# Mutating a minibinder against a DUF892 family protein

The target is a DUF892 family protein from the Bacteroidota/Chlorobiota group.

Target sequence: MANPFRPLKKLVFQKGGIGRSLSREETVERLNPISKALIELTLYYDDAVQRIGAPEIAAELERHLKRARVDVGKINETIFSAGGVAYSGTDLDPEAFRAGEDEDEMLFRLLDLEQAFLEKVSAEFDLEPREHQIRTQAVLANVRANSEARLAYLREITRKRRRPASV

Starting binder sequence: MDEEFEEWLLKFLKRILEAAKELKEEAKTSEEAKERLKIFKKQYKGFIEYQKGLVDNEEIEELEKEIEKILE

Predicted structure:
Amino acid sequence: MANPFRPLKKLVFQKGGIGRSLSREETVERLNPISKALIELTLYYDDAVQRIGAPEIAAELERHLKRARVDVGKINETIFSAGGVAYSGTDLDPEAFRAGEDEDEMLFRLLDLEQAFLEKVSAEFDLEPREHQIRTQAVLANVRANSEARLAYLREITRKRRRPASV
Amino acid sequence: MDEEFEEWLLKFLKRILEAAKELKEEAKTSEEAKERLKIFKKQYKGFIEYQKGLVDNEEIEELEKEIEKILE
């Protein structure tokens, strides 16, 4: 028996022009760095959630964090379905992902990290002449939308704050 | 976590369980299947390690235990 989790039937002859979709190997190669980046981002959010003193902000960040963790799972399911081994994050040291020393520093750091992540996932929609499989695009579109929502929230709550010099 | 994600994870874990059963059986008599089983174990471990703790769902936990038992 071959891989029992073969991707849904697709045009496997990517180089023939019929399907401009990435191969399973290319999908895994591109998605694992995104999964890693999102896992790292969740570690920064987790640090902020635990240390932010303003309870309304901590609660909202936690709601976003939970959604981001779901997104990691869906990216990793996509990697598994493509025949790859998903990055697990067990080699990461959580202490390396400290968001900041005070509330303002933490929020502006999350803002900058989120912007960087949004750029990374957005690049997956500009792979001319190739493109992700439709199902993978749907997963990534949701990941992008959730990143945009987090960014919008962070911009809202930092609008009247002063950016620390070290951030 | 919304119910949609739990339904999706349940369905995917059921597929993993069935695939694990088939591959374990084939590995009894096929060296090629034994190699695929080693890869499958790595895939599952990578996938589930992050998923642990994201859901509080007894059916999902039971599936995880059953899959782990088969892959031992």

Every structure and binding outcome here is a prediction, with no laboratory measurement behind it.

## 1. F12->V and Q43->T

If the starting binder, our first parent, acquires F12->V and Q43->T, which way does predicted binding move? Downward, most likely.

In binder helix 1, F12 rests against target F5, E77 and F80, whereas valine reaches only E77. In helix 2, threonine keeps Q43's contacts with target F80, G83 and G84 but loses its hydrogen bonds to their backbone. Binder Y44 now meets F80, yet either shortened side chain could account for the decline.

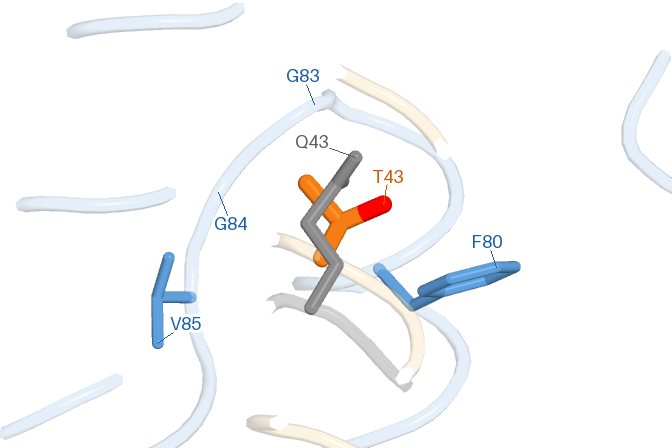
Q43->T beside target F80, G83, G84 and V85, with the old side chain gray, the new one orange and the target's residues blue. In every panel, a dashed line is a polar contact in that particular model; the description keeps to bonds found in a majority of the models.

## 2. Q43->R and V55->I

Would Q43->R with V55->I make the binder worse or better? Far better, by prediction.

Arginine keeps the hydrogen bond to target F80's backbone, gives up those to G83 and G84, and extends its contact to V85, while binder F47 leaves F80. Position 55, in a binder loop, stays clear of the target. Arginine's reach is the likelier cause, though the mutations are not separated. This design becomes the parent.

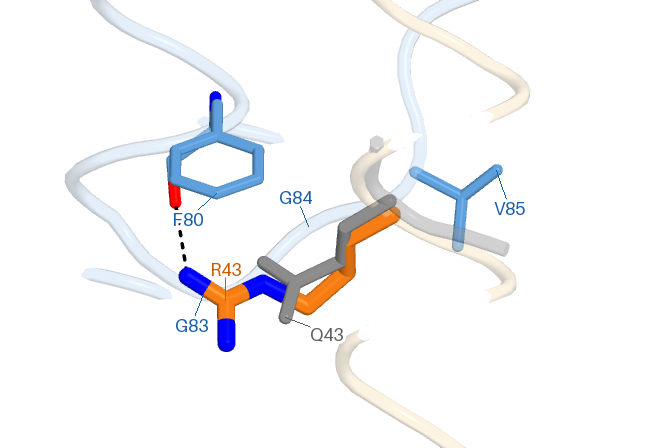
Q43->R beside target F80, G83, G84 and V85.

## 3. R15->H and R43->I

What do R15->H and R43->I do to the bound state? It is predicted to be strongly destabilised.

No reliable binding arrangement emerges, so the new contacts are unknown. In the parent, R15 of helix 1 only grazes target E77, while R43 lies along target F80 and the following loop. Short, branched isoleucine is therefore the stronger suspect.

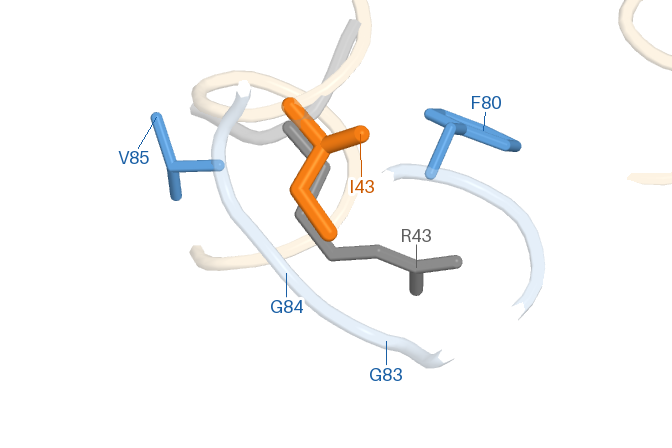
R43->I beside target F80, G83, G84 and V85, with the variant laid onto the parent's pose.

## 4. E49->G

Suppose the parent acquires E49->G: where does predicted binding go? Upward.

E49, in helix 2, leans on target loop residues S88 and T90. Glycine hardly contacts them, but neighbouring binder Y50 gains a backbone-to-backbone hydrogen bond with S88. Removing the side chain probably lets helix and loop draw closer. This design is the new parent.

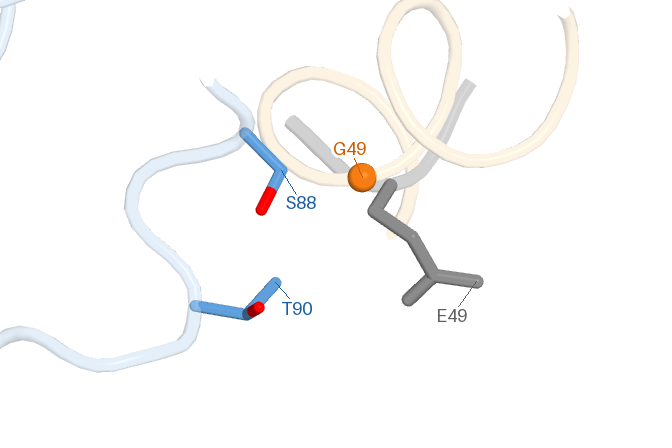
E49->G beside target S88 and T90.

## 5. Q51->R and K52->Y

Is the binder worse or better with Q51->R and K52->Y? Much worse, the prediction says.

Both sit in helix 2. Q51 brushes target R69, V72 and G73, and arginine loses even that, while tyrosine at 52 adds a faint contact with R69. Repulsion between the arginines is possible, but these small contact changes do not explain the drop.

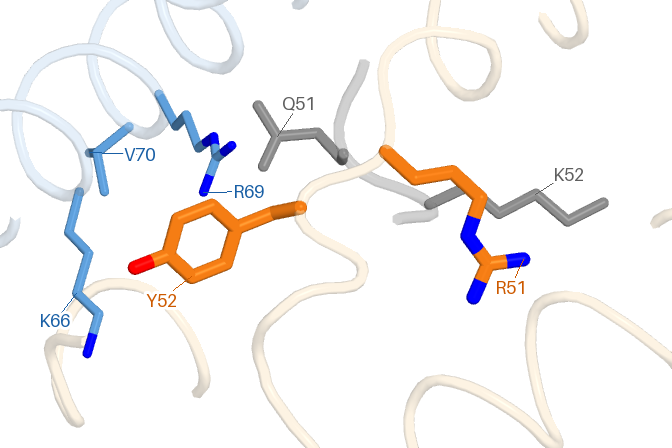
Q51->R and K52->Y near target K66, R69 and V70, with the parent laid onto the new pose.

## 6. R15->K

How does R15->K affect the modelled bound state? It is essentially unaltered.

In this parent, position 15 has no lasting contact with the target, whether arginine or lysine. The swap also preserves the charge. The parent keeps R15.

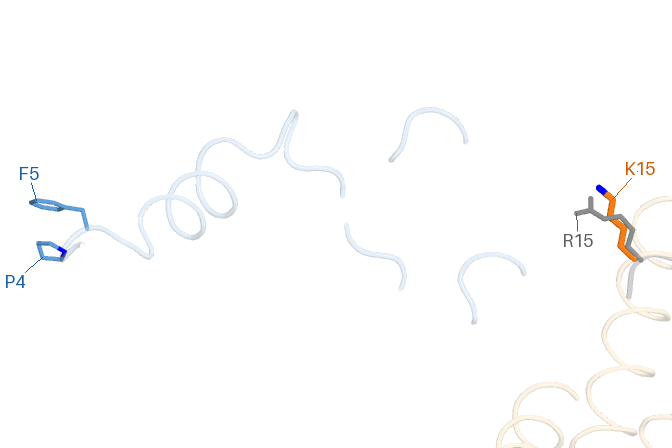
R15->K near target P4 and F5.

## 7. L54->D

With L54->D, which way does predicted binding move? Sharply downward.

L54, in helix 2, lies against target R69. Aspartate keeps the contact and adds a salt bridge. Leucine probably covers the nonpolar stem of the arginine, and an exposed charge pair may not repay that loss. Aspartate is also a poorer helix former.

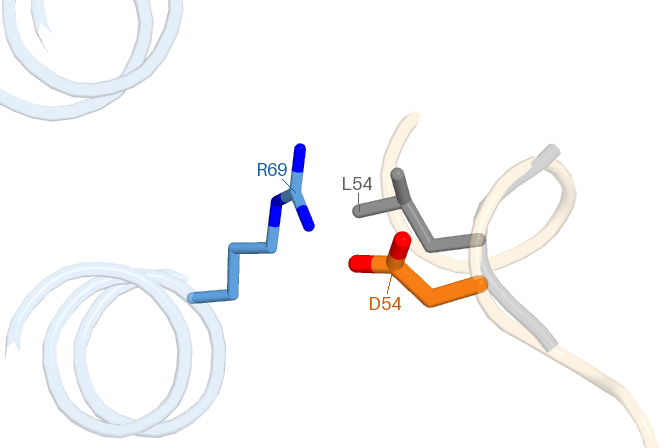
L54->D beside target R69.

## 8. K52->Y and I70->V

Would K52->Y with I70->V hurt or help? The prediction is that they hurt badly.

Neither binder position 52 nor 70, in helix 3, engages the target before or after, so contacts offer no explanation. K52->Y also appears in design 5, which casts suspicion on it without isolating it.

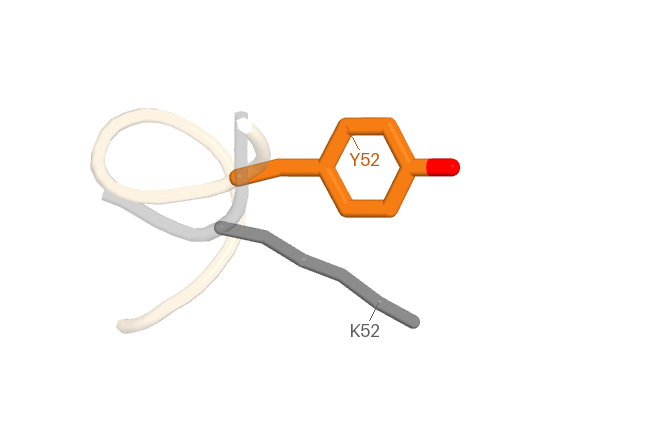
K52->Y, with no target residue close enough to draw.

## 9. R43->N

What is the impact of R43->N on the bound state? In the model, it is greatly destabilised.

Asparagine still meets target F80 and G84 and hydrogen bonds to G83's backbone, but it loses V85 and the bond to F80's backbone. This lone mutation shows that position 43 matters, and suggests that a hydrogen bond cannot make up for lost length.

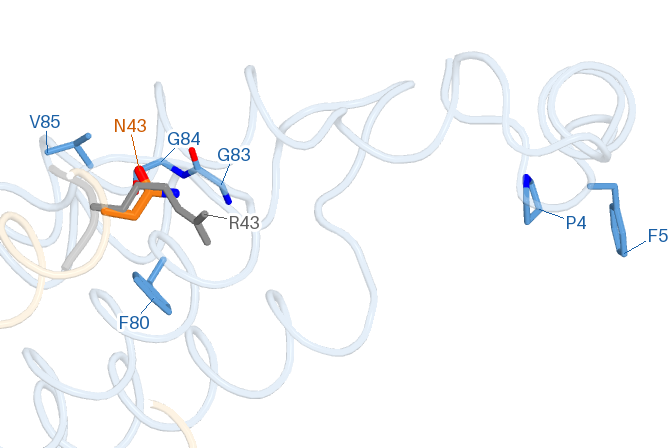
R43->N beside target F80, G83, G84 and V85.

## 10. G46->S

If the parent takes on G46->S, where does predicted binding head? Steeply down.

G46, in helix 2, skims the target loop from V85 to S88. Serine hydrogen bonds to A86's backbone, and binder R43 gains a bond to G83, but the backbone bond between binder Y50 and target S88 disappears. Even a small side chain seems to disturb this close fit.

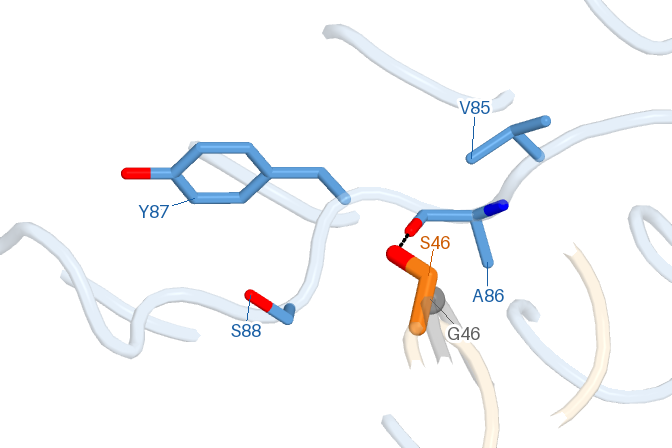
G46->S beside target V85, A86, Y87 and S88.

## 11. R36->K and R43->S

Do R36->K and R43->S leave the binder worse or better? Far worse, as computed.

Lysine at 36, in helix 2, adds only a marginal contact with target N3. Serine at 43 touches target F80 and bonds to G84's backbone, but no longer covers G83 or V85. This resembles the asparagine result, although R36->K may contribute.

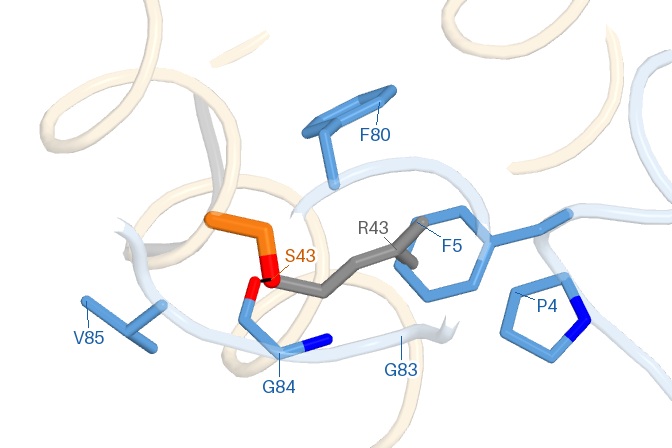
R43->S beside target F80, G83, G84 and V85.

## 12. W8->E and F47->N

How does the bound state respond to W8->E and F47->N? It is predicted to be heavily destabilised.

W8, in helix 1, covers target G73, K74 and E77 and hydrogen bonds to E77. Glutamate retains only K74, forming a salt bridge. In helix 2, asparagine trades F47's packing against target N76 and E77 for a bond to N76's backbone. Binder E4 and F5 pick up target V70 and R69 respectively, but apparently nothing replaces the broad aromatic surfaces. Which loss costs more is unknown.

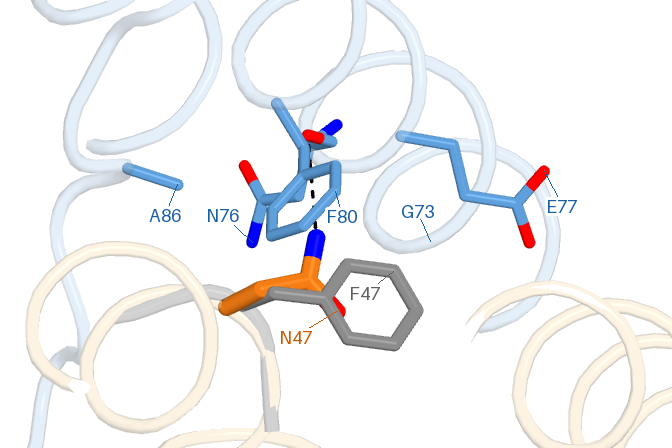
F47->N beside target G73, N76, E77, F80 and A86.

## 13. R15->Q

Given R15->Q, which way does predicted binding shift? Probably nowhere.

Glutamine, like arginine, stays off the target, so the positive charge at binder position 15 appears dispensable. The parent stands.

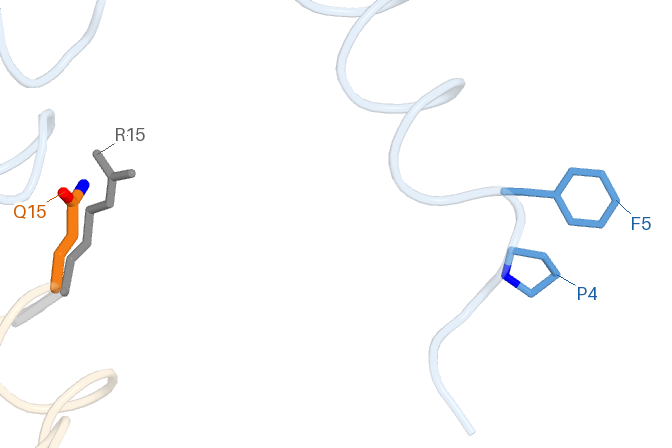
R15->Q near target P4 and F5.

## 14. E22->Q and R43->M

Would E22->Q with R43->M make the binder worse or better? Neither, by prediction.

Position 22, in helix 1, is away from the interface. Methionine at 43 lies against target F80 and G83, without arginine's hydrogen bond or its contacts with G84 and V85. Unless E22->Q is compensating, a long, flexible side chain can serve here without charge. The parent is retained.

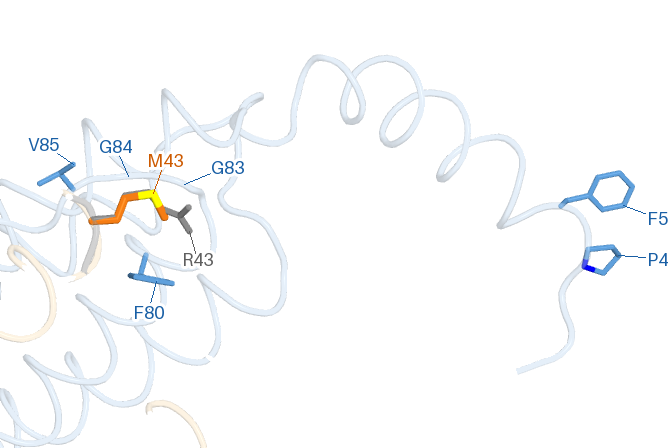
R43->M beside target F80, G83, G84 and V85.

## 15. R43->P

What does R43->P do to the modelled bound state? It destabilises it severely.

Proline touches target F80 and V85 but loses G83, G84 and the hydrogen bond. It also lacks the backbone NH that a helix needs, so it may distort binder helix 2.

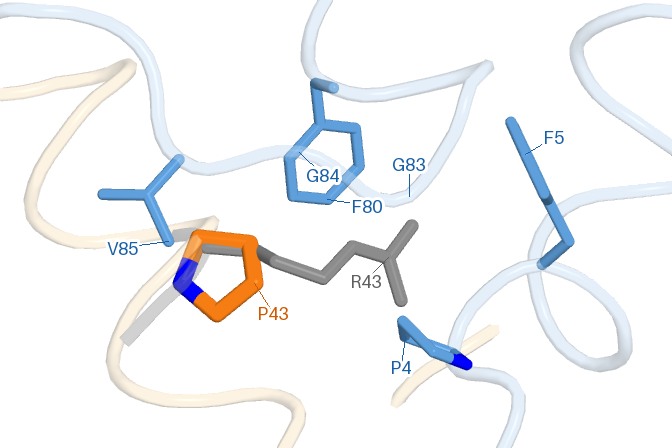
R43->P beside target F80, G83, G84 and V85.

## 16. G46->S and L54->F

If the parent gains G46->S and L54->F, how does predicted binding move? A long way down.

Serine again bonds to target A86's backbone, and phenylalanine takes over leucine's contact with target R69. G46->S alone is enough for a large drop, so this design says little about phenylalanine.

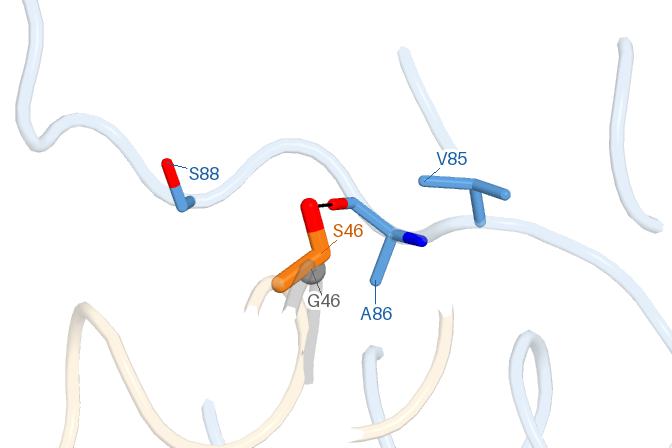
G46->S beside target V85, A86 and S88.

## 17. F40->Y and R43->K

Is the binder worse or better for F40->Y and R43->K? Much worse, in the model.

Tyrosine at 40, in helix 2, keeps F40's contact with target F80. Lysine meets F80 and G83, just as the tolerated methionine does, so the contacts do not explain the difference. Lysine's compact charge or tyrosine's hydroxyl may sit poorly beside the F80 ring.

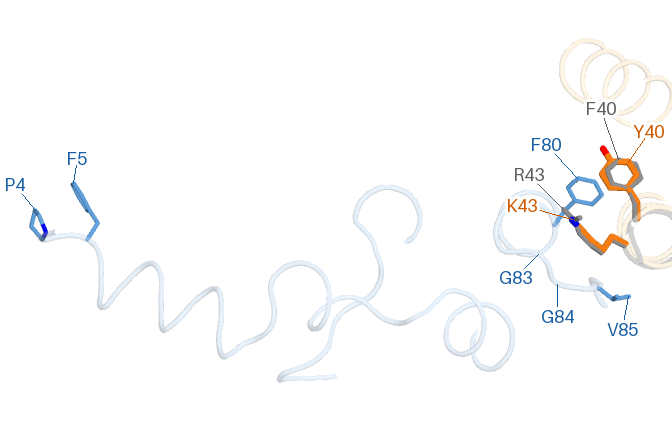
F40->Y and R43->K beside target F80, G83, G84 and V85.

## 18. R43->N and Q51->W

How do R43->N and Q51->W affect the bound state? It is predicted to be strongly destabilised.

Asparagine bonds to the backbone of target G83 and G84 but again misses V85. Tryptophan turns Q51's light touch into firmer contact with target R69 and G73. Since R43->N is costly alone, we learn only that tryptophan does not rescue it.

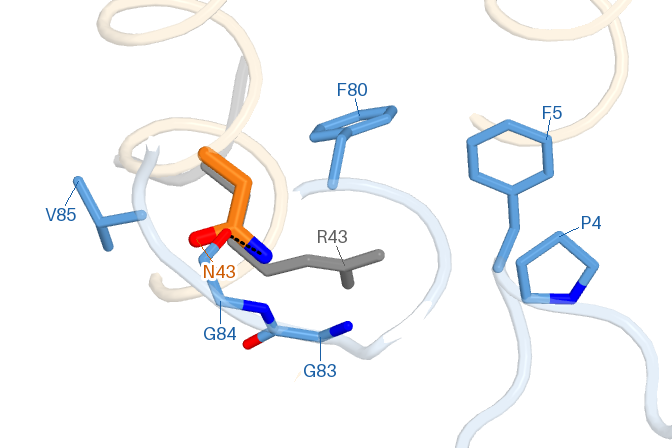
R43->N beside target F80, G83, G84 and V85.

## What the predictions favor

The best binder is design 4, which carries Q43->R, E49->G and V55->I. It is predicted to bind far better than the start, with a confidently modelled interface.

Final binder sequence: MDEEFEEWLLKFLKRILEAAKELKEEAKTSEEAKERLKIFKKRYKGFIGYQKGLIDNEEIEELEKEIEKILE

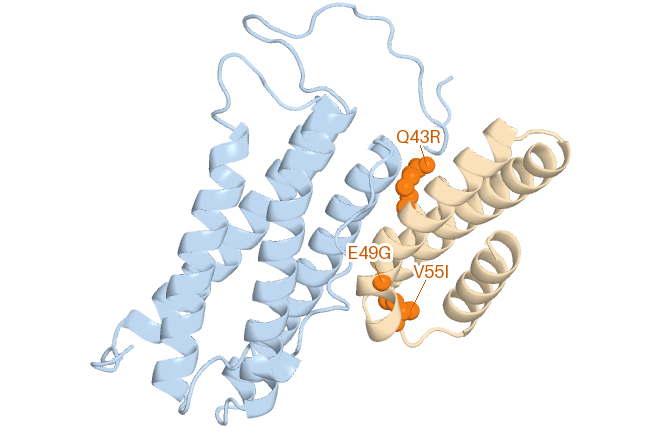
The final complex, with the target pale blue, the binder pale orange and the side chains that differ from the start as orange spheres.

The predictions favor aromatic and nonpolar side chains along the target's helical face. Binder F5 meets target V70, W8 and F47 flank target E77, and F12, I16 and F40 gather around target F80. Binder Y50 contacts target I39, R69 and V72 and hydrogen bonds to T42 and S88, while L54 covers R69. Of these binder positions, only 54 is mutated alone.

Against target F80 and the following loop, binder position 43 does best with a long side chain: arginine, or apparently methionine. Glycine is favored at 46 and 49, probably to leave room for that loop, and position 15 accepts arginine, lysine or glutamine.

The predictions argue against short residues or proline at 43, serine at 46, and trading nonpolar packing for salt bridges. Tyrosine at 52 and the pairing of lysine at 43 with tyrosine at 40 are also best avoided, though their causes remain unresolved.